The target was a cyclic nucleotide-binding domain-containing protein from Actinomycetota.

Target sequence: MQKAQLSSVPFFSGLGKKELAAVAQQTDELDLPQGKVIAQEGDFGHEFFVVEEGTAEVTRGGDKVAELGPGDFFGEMALLDEDRRTATVTATSPMKLVVMSRADFRALDASMPRLHASVCAAIEERRAQGAAVG

Starting antibody Fv, numbered sequentially along each chain: VH: EVQLVQSGAEVKKPGESLKISCKGSGYNLNYQWIGWVRQMPGKGLEWMGIILIVKSDIRYSPSFQGQVTISADKSISTAYLQWSSLKASDTAMYYCARDIALSSDPYFWGQGTLVTVSS VL: DIQMTQSPSSLSASVGDRVTITCRASQSISRWVNWYQQKPGKAPKLLIYAAKRLQSGVPSRFSGSGSGTDFTLTISSLQPEDFATYYCQQDYSKPYTFGQGTKVEVK

All structures and outcomes below were computed, by comparing predicted interfaces, and none was measured.

## Variant 1: light 91 and 92

With light D91E+Y92T in place, the binder was predicted to bind far worse than the starting design, which remained the template. Light Asp91 had formed a salt bridge and a backbone hydrogen bond with target Lys36, while light Tyr92 rested on target Pro33. The variant could not be placed reliably. A longer acid may have misaligned the charge pair, or threonine may have covered proline less well than a ring did.

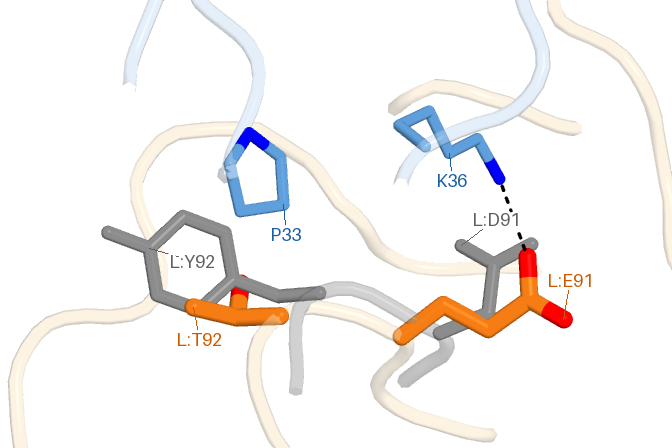
Light D91E+Y92T beside target Pro33 and Lys36, with old side chains gray, new ones orange and target residues blue. Dashes in these pictures mark polar contacts in a single prediction; only those that persist from model to model count as bonds in the text.

## Variant 2: heavy 102, light 30

Heavy L102N + light S30T sharply diminished predicted affinity versus the template. Heavy Leu102 had lain against target Leu30, Ile38 and Phe49, its backbone bonded to that of Val37, whereas light Ser30 only grazed target Asp31. No dependable complex emerged, but putting a polar amide on that hydrophobic patch seemed the likelier cause.

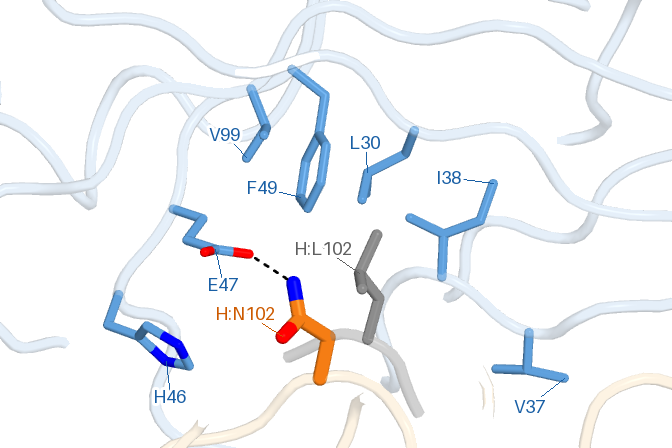
Heavy L102N among target residues including Leu30, Val37, Ile38 and Phe49.

## Variant 3: heavy 54, 98 and 105

Heavy V54T+R98E+D105V made the binder far inferior to the template in modelled binding, and left its placement uncertain. Heavy Arg98 had formed a salt bridge with target Asp43, while heavy Val54 and Asp105 made only marginal contact. Reversing the charge beside Asp43 presumably turned attraction into repulsion, although that substitution was not isolated.

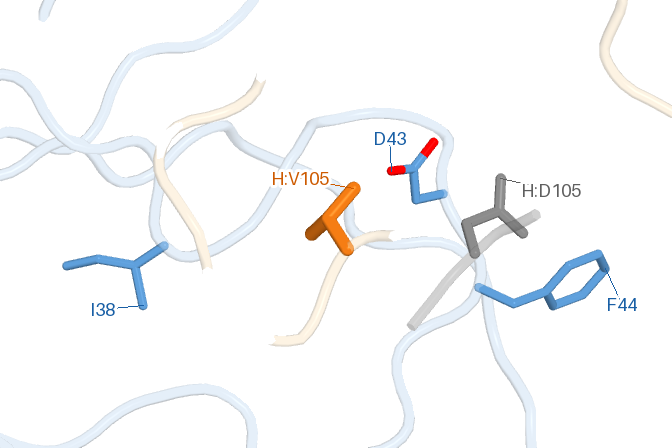
Heavy D105V laid onto the template's pose, near target Ile38, Asp43 and Phe44.

## Variant 4: heavy 27 and 104

Computationally, the binder carrying heavy Y27L+S104W bound unfavorably compared with the template. Heavy Tyr27 had hydrogen-bonded to target Asp43; leucine, lacking a hydroxyl, lay against Gly42 instead. Heavy Trp104 reached target His46, where serine had had no steady partner. Light Arg31 and Tyr49 also gained hydrogen bonds, to the target's Glu29 backbone and Glu47 respectively. These additions apparently failed to offset the lost bond or the cost of fitting a bulky ring.

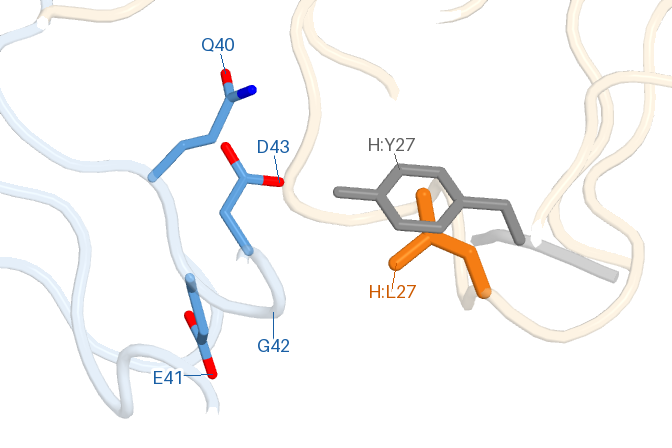
Heavy Y27L beside target Gln40, Glu41, Gly42 and Asp43.

## Variant 5: heavy 27 and 31, light 31

Heavy Y27N+Y31F + light R31M seemed not to matter for predicted binding, and the template was kept. Heavy Asn27 lost the bond to target Asp43, and light Met31 stayed on target Leu30 without arginine's salt bridge to Asp28. Heavy Ala101 also left target Val37. In return, heavy Phe31 kept its contact with target Gly61 and added packing on Glu41 and a backbone hydrogen bond to Gln40, while heavy Asp105 paired with target Arg84. Gains and losses may have cancelled.

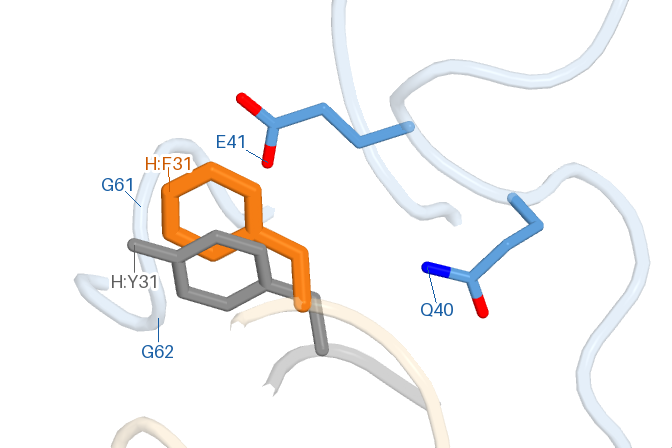
Heavy Y31F near target Gln40, Glu41, Gly61 and Gly62.

## Variant 6: heavy 27, light 53

Heavy Y27F + light R53V read as a large loss in expected affinity, with no credible binding geometry. The substitutions removed the hydroxyl suited to bonding target Asp43 and the charge that had paired with target Asp28. Since variant 5 had absorbed the loss of the Tyr27 bond, suspicion fell more on light Arg53.

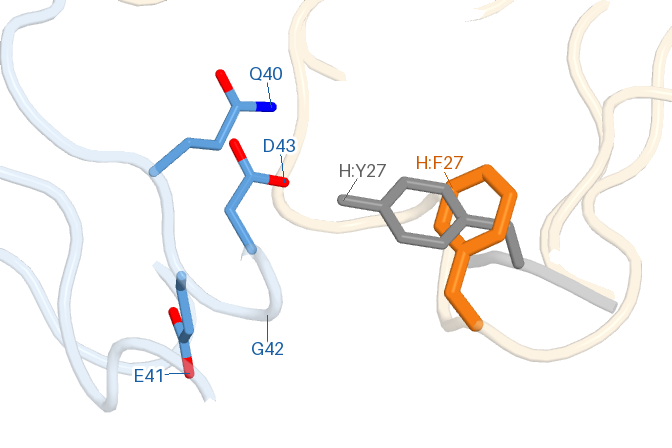
Heavy Y27F beside the target stretch from Gln40 to Asp43.

## Variant 7: heavy 103, light 92

With heavy S103Y + light Y92N in place, the binder plausibly bound worse, according to the prediction. Heavy Ser103 had brushed target Ile38, Ala39, Asp43, Phe44 and Glu47, so tyrosine may have crowded that space. Losing the light Tyr92 ring from target Pro33 was another possible cause, and no trustworthy pose was available to decide between them.

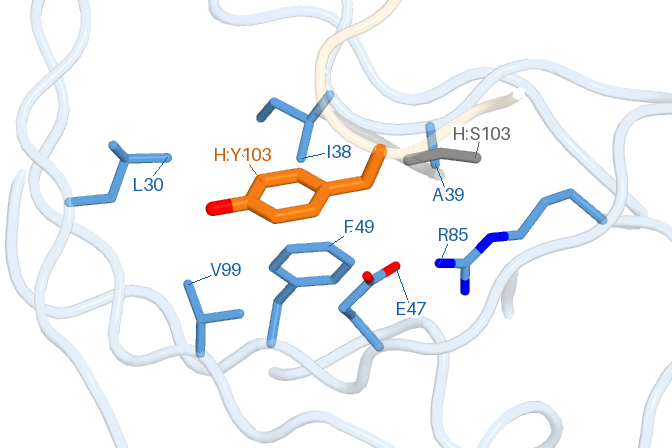
Heavy S103Y among target residues including Ile38, Glu47, Phe49 and Arg85.

## Variant 8: heavy 103 and 104

Heavy S103D+S104N improved predicted affinity, and this variant became the template. Where serine had made only glancing contact, heavy Asp103 formed a salt bridge with target Arg85, hydrogen-bonded to the backbone of His46 and Glu47, and paired its own backbone with that of Ile38. It also packed against target Gly45 through Glu47 and Phe49.

A short carboxylate can accept backbone hydrogen bonds while pairing with arginine, which probably outweighed the nearby like charge of target Glu47. Heavy Asn104 merely skimmed target Asp43, so the contacts pointed to Asp103, though neither substitution was tested alone.

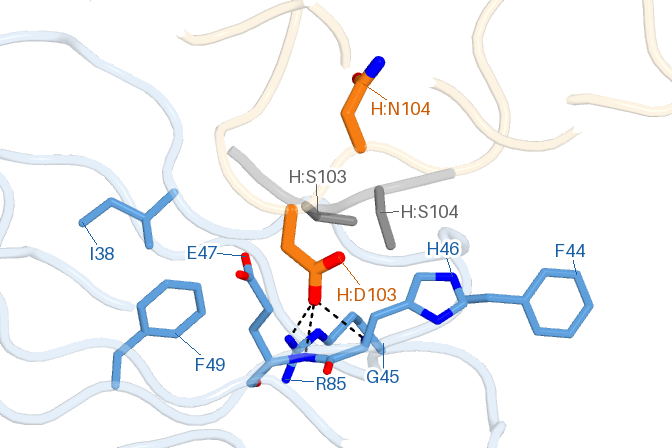
Heavy S103D+S104N with target Ile38, Phe44 through Glu47, Phe49 and Arg85.

## Variant 9: heavy 105, light 53

In modelled binding, heavy D105R + light R53I made the binder far inferior to the new template. In that template, heavy Asp105 shared a backbone hydrogen bond with target Phe44 and both bonded to and packed against His46, and light Arg53 now paired with target Glu47. Arginine might have relieved the like-charge approach of Asp105 to target Glu82, but the variant found no settled position. Disrupting the His46 or Glu47 contacts may have cost more.

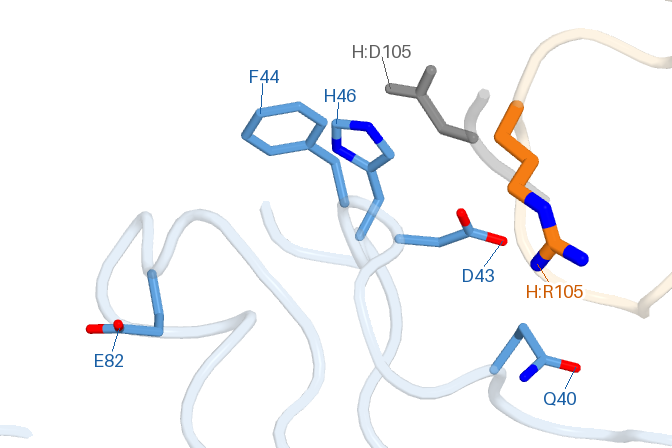
Heavy D105R near target Gln40, Asp43, Phe44, His46 and Glu82.

## Variant 10: light 53 and 92

The binder carrying light R53H+Y92P was computed to bind much less favorably than the template, and its pose was unresolved. Histidine, shorter and mostly neutral, was unlikely to preserve the salt bridge to target Glu47. Proline removed the aromatic cover on target Pro33 and may also have distorted the loop holding light Asp91.

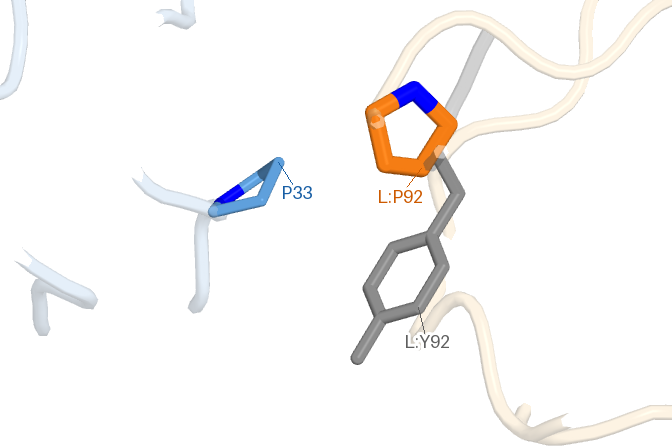
Light Y92P beside target Pro33.

## Variant 11: heavy 32, light 30

Heavy Q32H + light S30Q seemed to help predicted binding, and both were carried into the template. Heavy His32 lay against target Gln40, as glutamine had. Light Gln30 packed against target Asp31, which serine had scarcely reached, and neighboring light Arg31 gained a hydrogen bond to the backbone of target Glu29. Either the longer reach at light 30 or the flat ring at heavy 32 could have improved the fit.

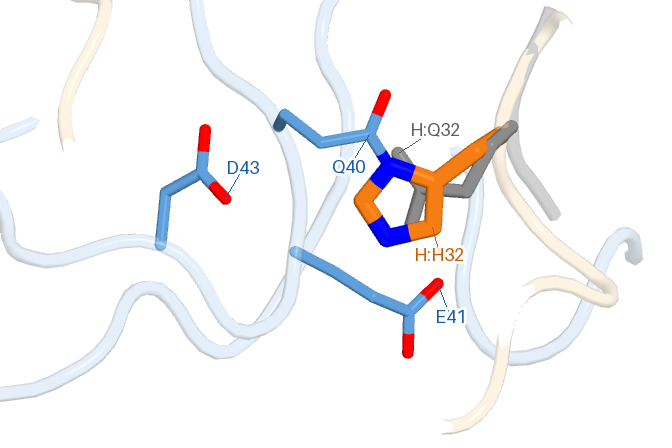
Heavy Q32H beside target Gln40, Glu41 and Asp43.

## Variant 12: heavy 32, light 53 and 91

Heavy H32L + light R53H+D91W came out as a probable large loss in predicted affinity. Heavy His32 had contacted target Gln40, while light Arg53 and Asp91 held salt bridges to target Glu47 and Lys36. No reliable arrangement was found. Losing those charge pairs was a reasonable explanation, consistent with the earlier variants at both light positions.

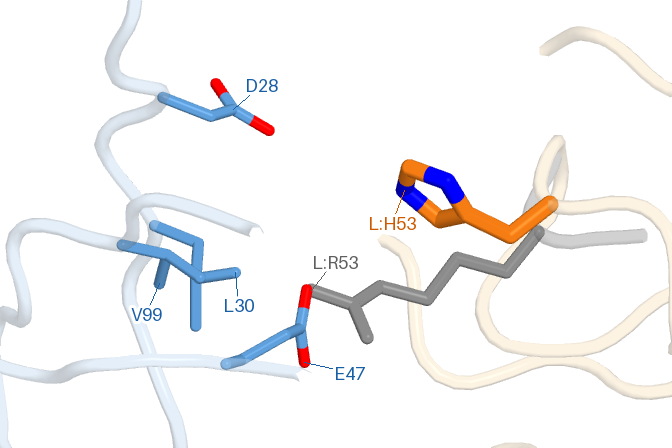
Light R53H laid onto the template's pose, near target Asp28, Leu30, Glu47 and Val99.

## Variant 13: heavy 101, light 31 and 94

With heavy A101P + light R31Q+K94Y in place, the binder was predicted to bind better, and it became the template. Heavy Pro101 kept alanine's contact with target Val37 and added Gln40; its ring may also have steadied the loop just before heavy Leu102. Light Gln31 gave up arginine's links to target Asp28 and Glu29, stayed on Leu30, and hydrogen-bonded to the Asp31 backbone. Light position 94 had no steady contact before or after, so the contacts did not explain any part it played.

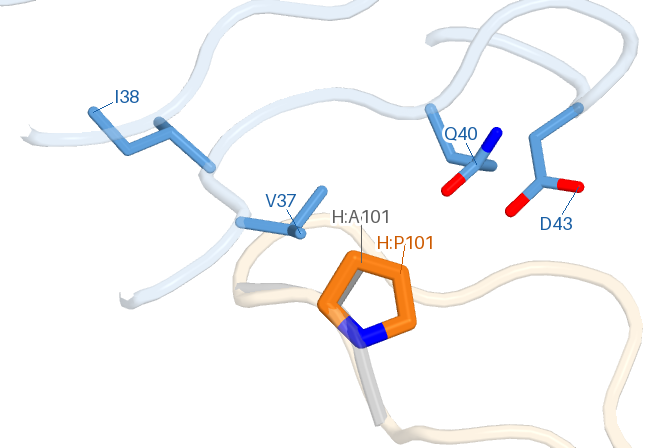
Heavy A101P near target Val37, Ile38, Gln40 and Asp43.

## Variant 14: heavy 32, 103 and 105

Heavy H32I+D103N+D105S greatly diminished computed affinity versus the template and yielded no convincing complex. Asparagine kept roughly the shape of heavy Asp103 but lacked the charge that paired with target Arg85. Serine may have weakened the hold of heavy 105 on target Phe44 and His46, and isoleucine replaced the ring on target Gln40. Any of these could have contributed.

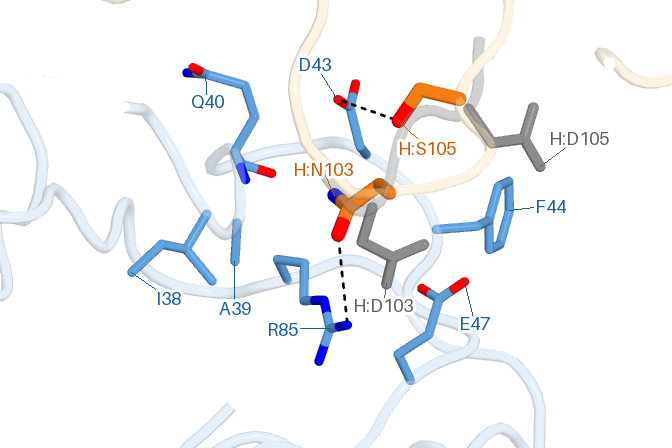
Heavy D103N+D105S among target residues including Ile38, Phe44, Glu47 and Arg85.

## Variant 15: heavy 27 and 98

Heavy Y27Q+R98G made the binder inferior to the template in expected binding. Both original side chains had engaged target Asp43; heavy Gln27 now only grazed target Arg84, and heavy Gly98 had no steady partner. Heavy Asp105 also lost its backbone bond to target Phe44, and light Trp32 its contact with target Leu30, suggesting that the hold on Asp43 helped seat the wider interface.

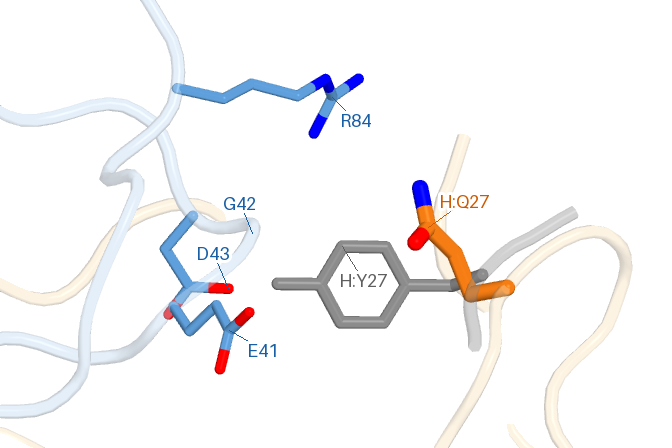
Heavy Y27Q near target Glu41, Gly42, Asp43 and Arg84.

## The resulting design

Variant 13 was the best overall, with a confidently modelled interface and far better predicted binding than the start. It carried heavy Q32H+A101P+S103D+S104N and light S30Q+R31Q+K94Y.

Final sequence: VH: EVQLVQSGAEVKKPGESLKISCKGSGYNLNYHWIGWVRQMPGKGLEWMGIILIVKSDIRYSPSFQGQVTISADKSISTAYLQWSSLKASDTAMYYCARDIPLDNDPYFWGQGTLVTVSS VL: DIQMTQSPSSLSASVGDRVTITCRASQSIQQWVNWYQQKPGKAPKLLIYAAKRLQSGVPSRFSGSGSGTDFTLTISSLQPEDFATYYCQQDYSYPYTFGQGTKVEVK

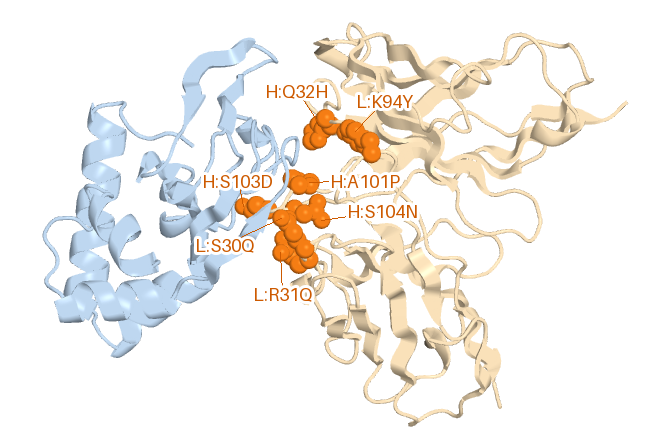
The whole final complex, with the target pale blue, the binder pale orange and side chains that differ from the start as orange spheres.

## What the target wanted from a binder

The predictions favored an interface centered on the heavy chain's third hypervariable loop, although substitutions always came in groups and each preference was therefore an inference. Heavy 102 called for a hydrophobic side chain against target Leu30, Ile38 and Phe49, and heavy 103 for a short acid reaching target Arg85 and the His46 and Glu47 backbone. Around them, the favored heavy residues were Pro101 on target Val37 and Gln40, Asp105 on target Phe44 and His46, Arg98 opposite target Asp43, and His32 on target Gln40.

On the light chain, the predictions favored a positive Arg53 for target Glu47, a short acidic Asp91 for target Lys36, and an aromatic Tyr92 on target Pro33. Glutamines at light 30 and 31 suited the target strand around Asp31. Light Trp32 packed broadly there but was never varied. The light Arg31 salt bridge and the heavy Tyr27 hydrogen bond could be given up alongside other gains, though no variant replacing Tyr27 improved on its template.

The predictions argued against a polar residue at heavy 102, bulk or loss of charge at heavy 103, and replacing heavy Arg98 or Asp105 or light Arg53, Asp91 or Tyr92. Every variant that did any of these was predicted to bind worse.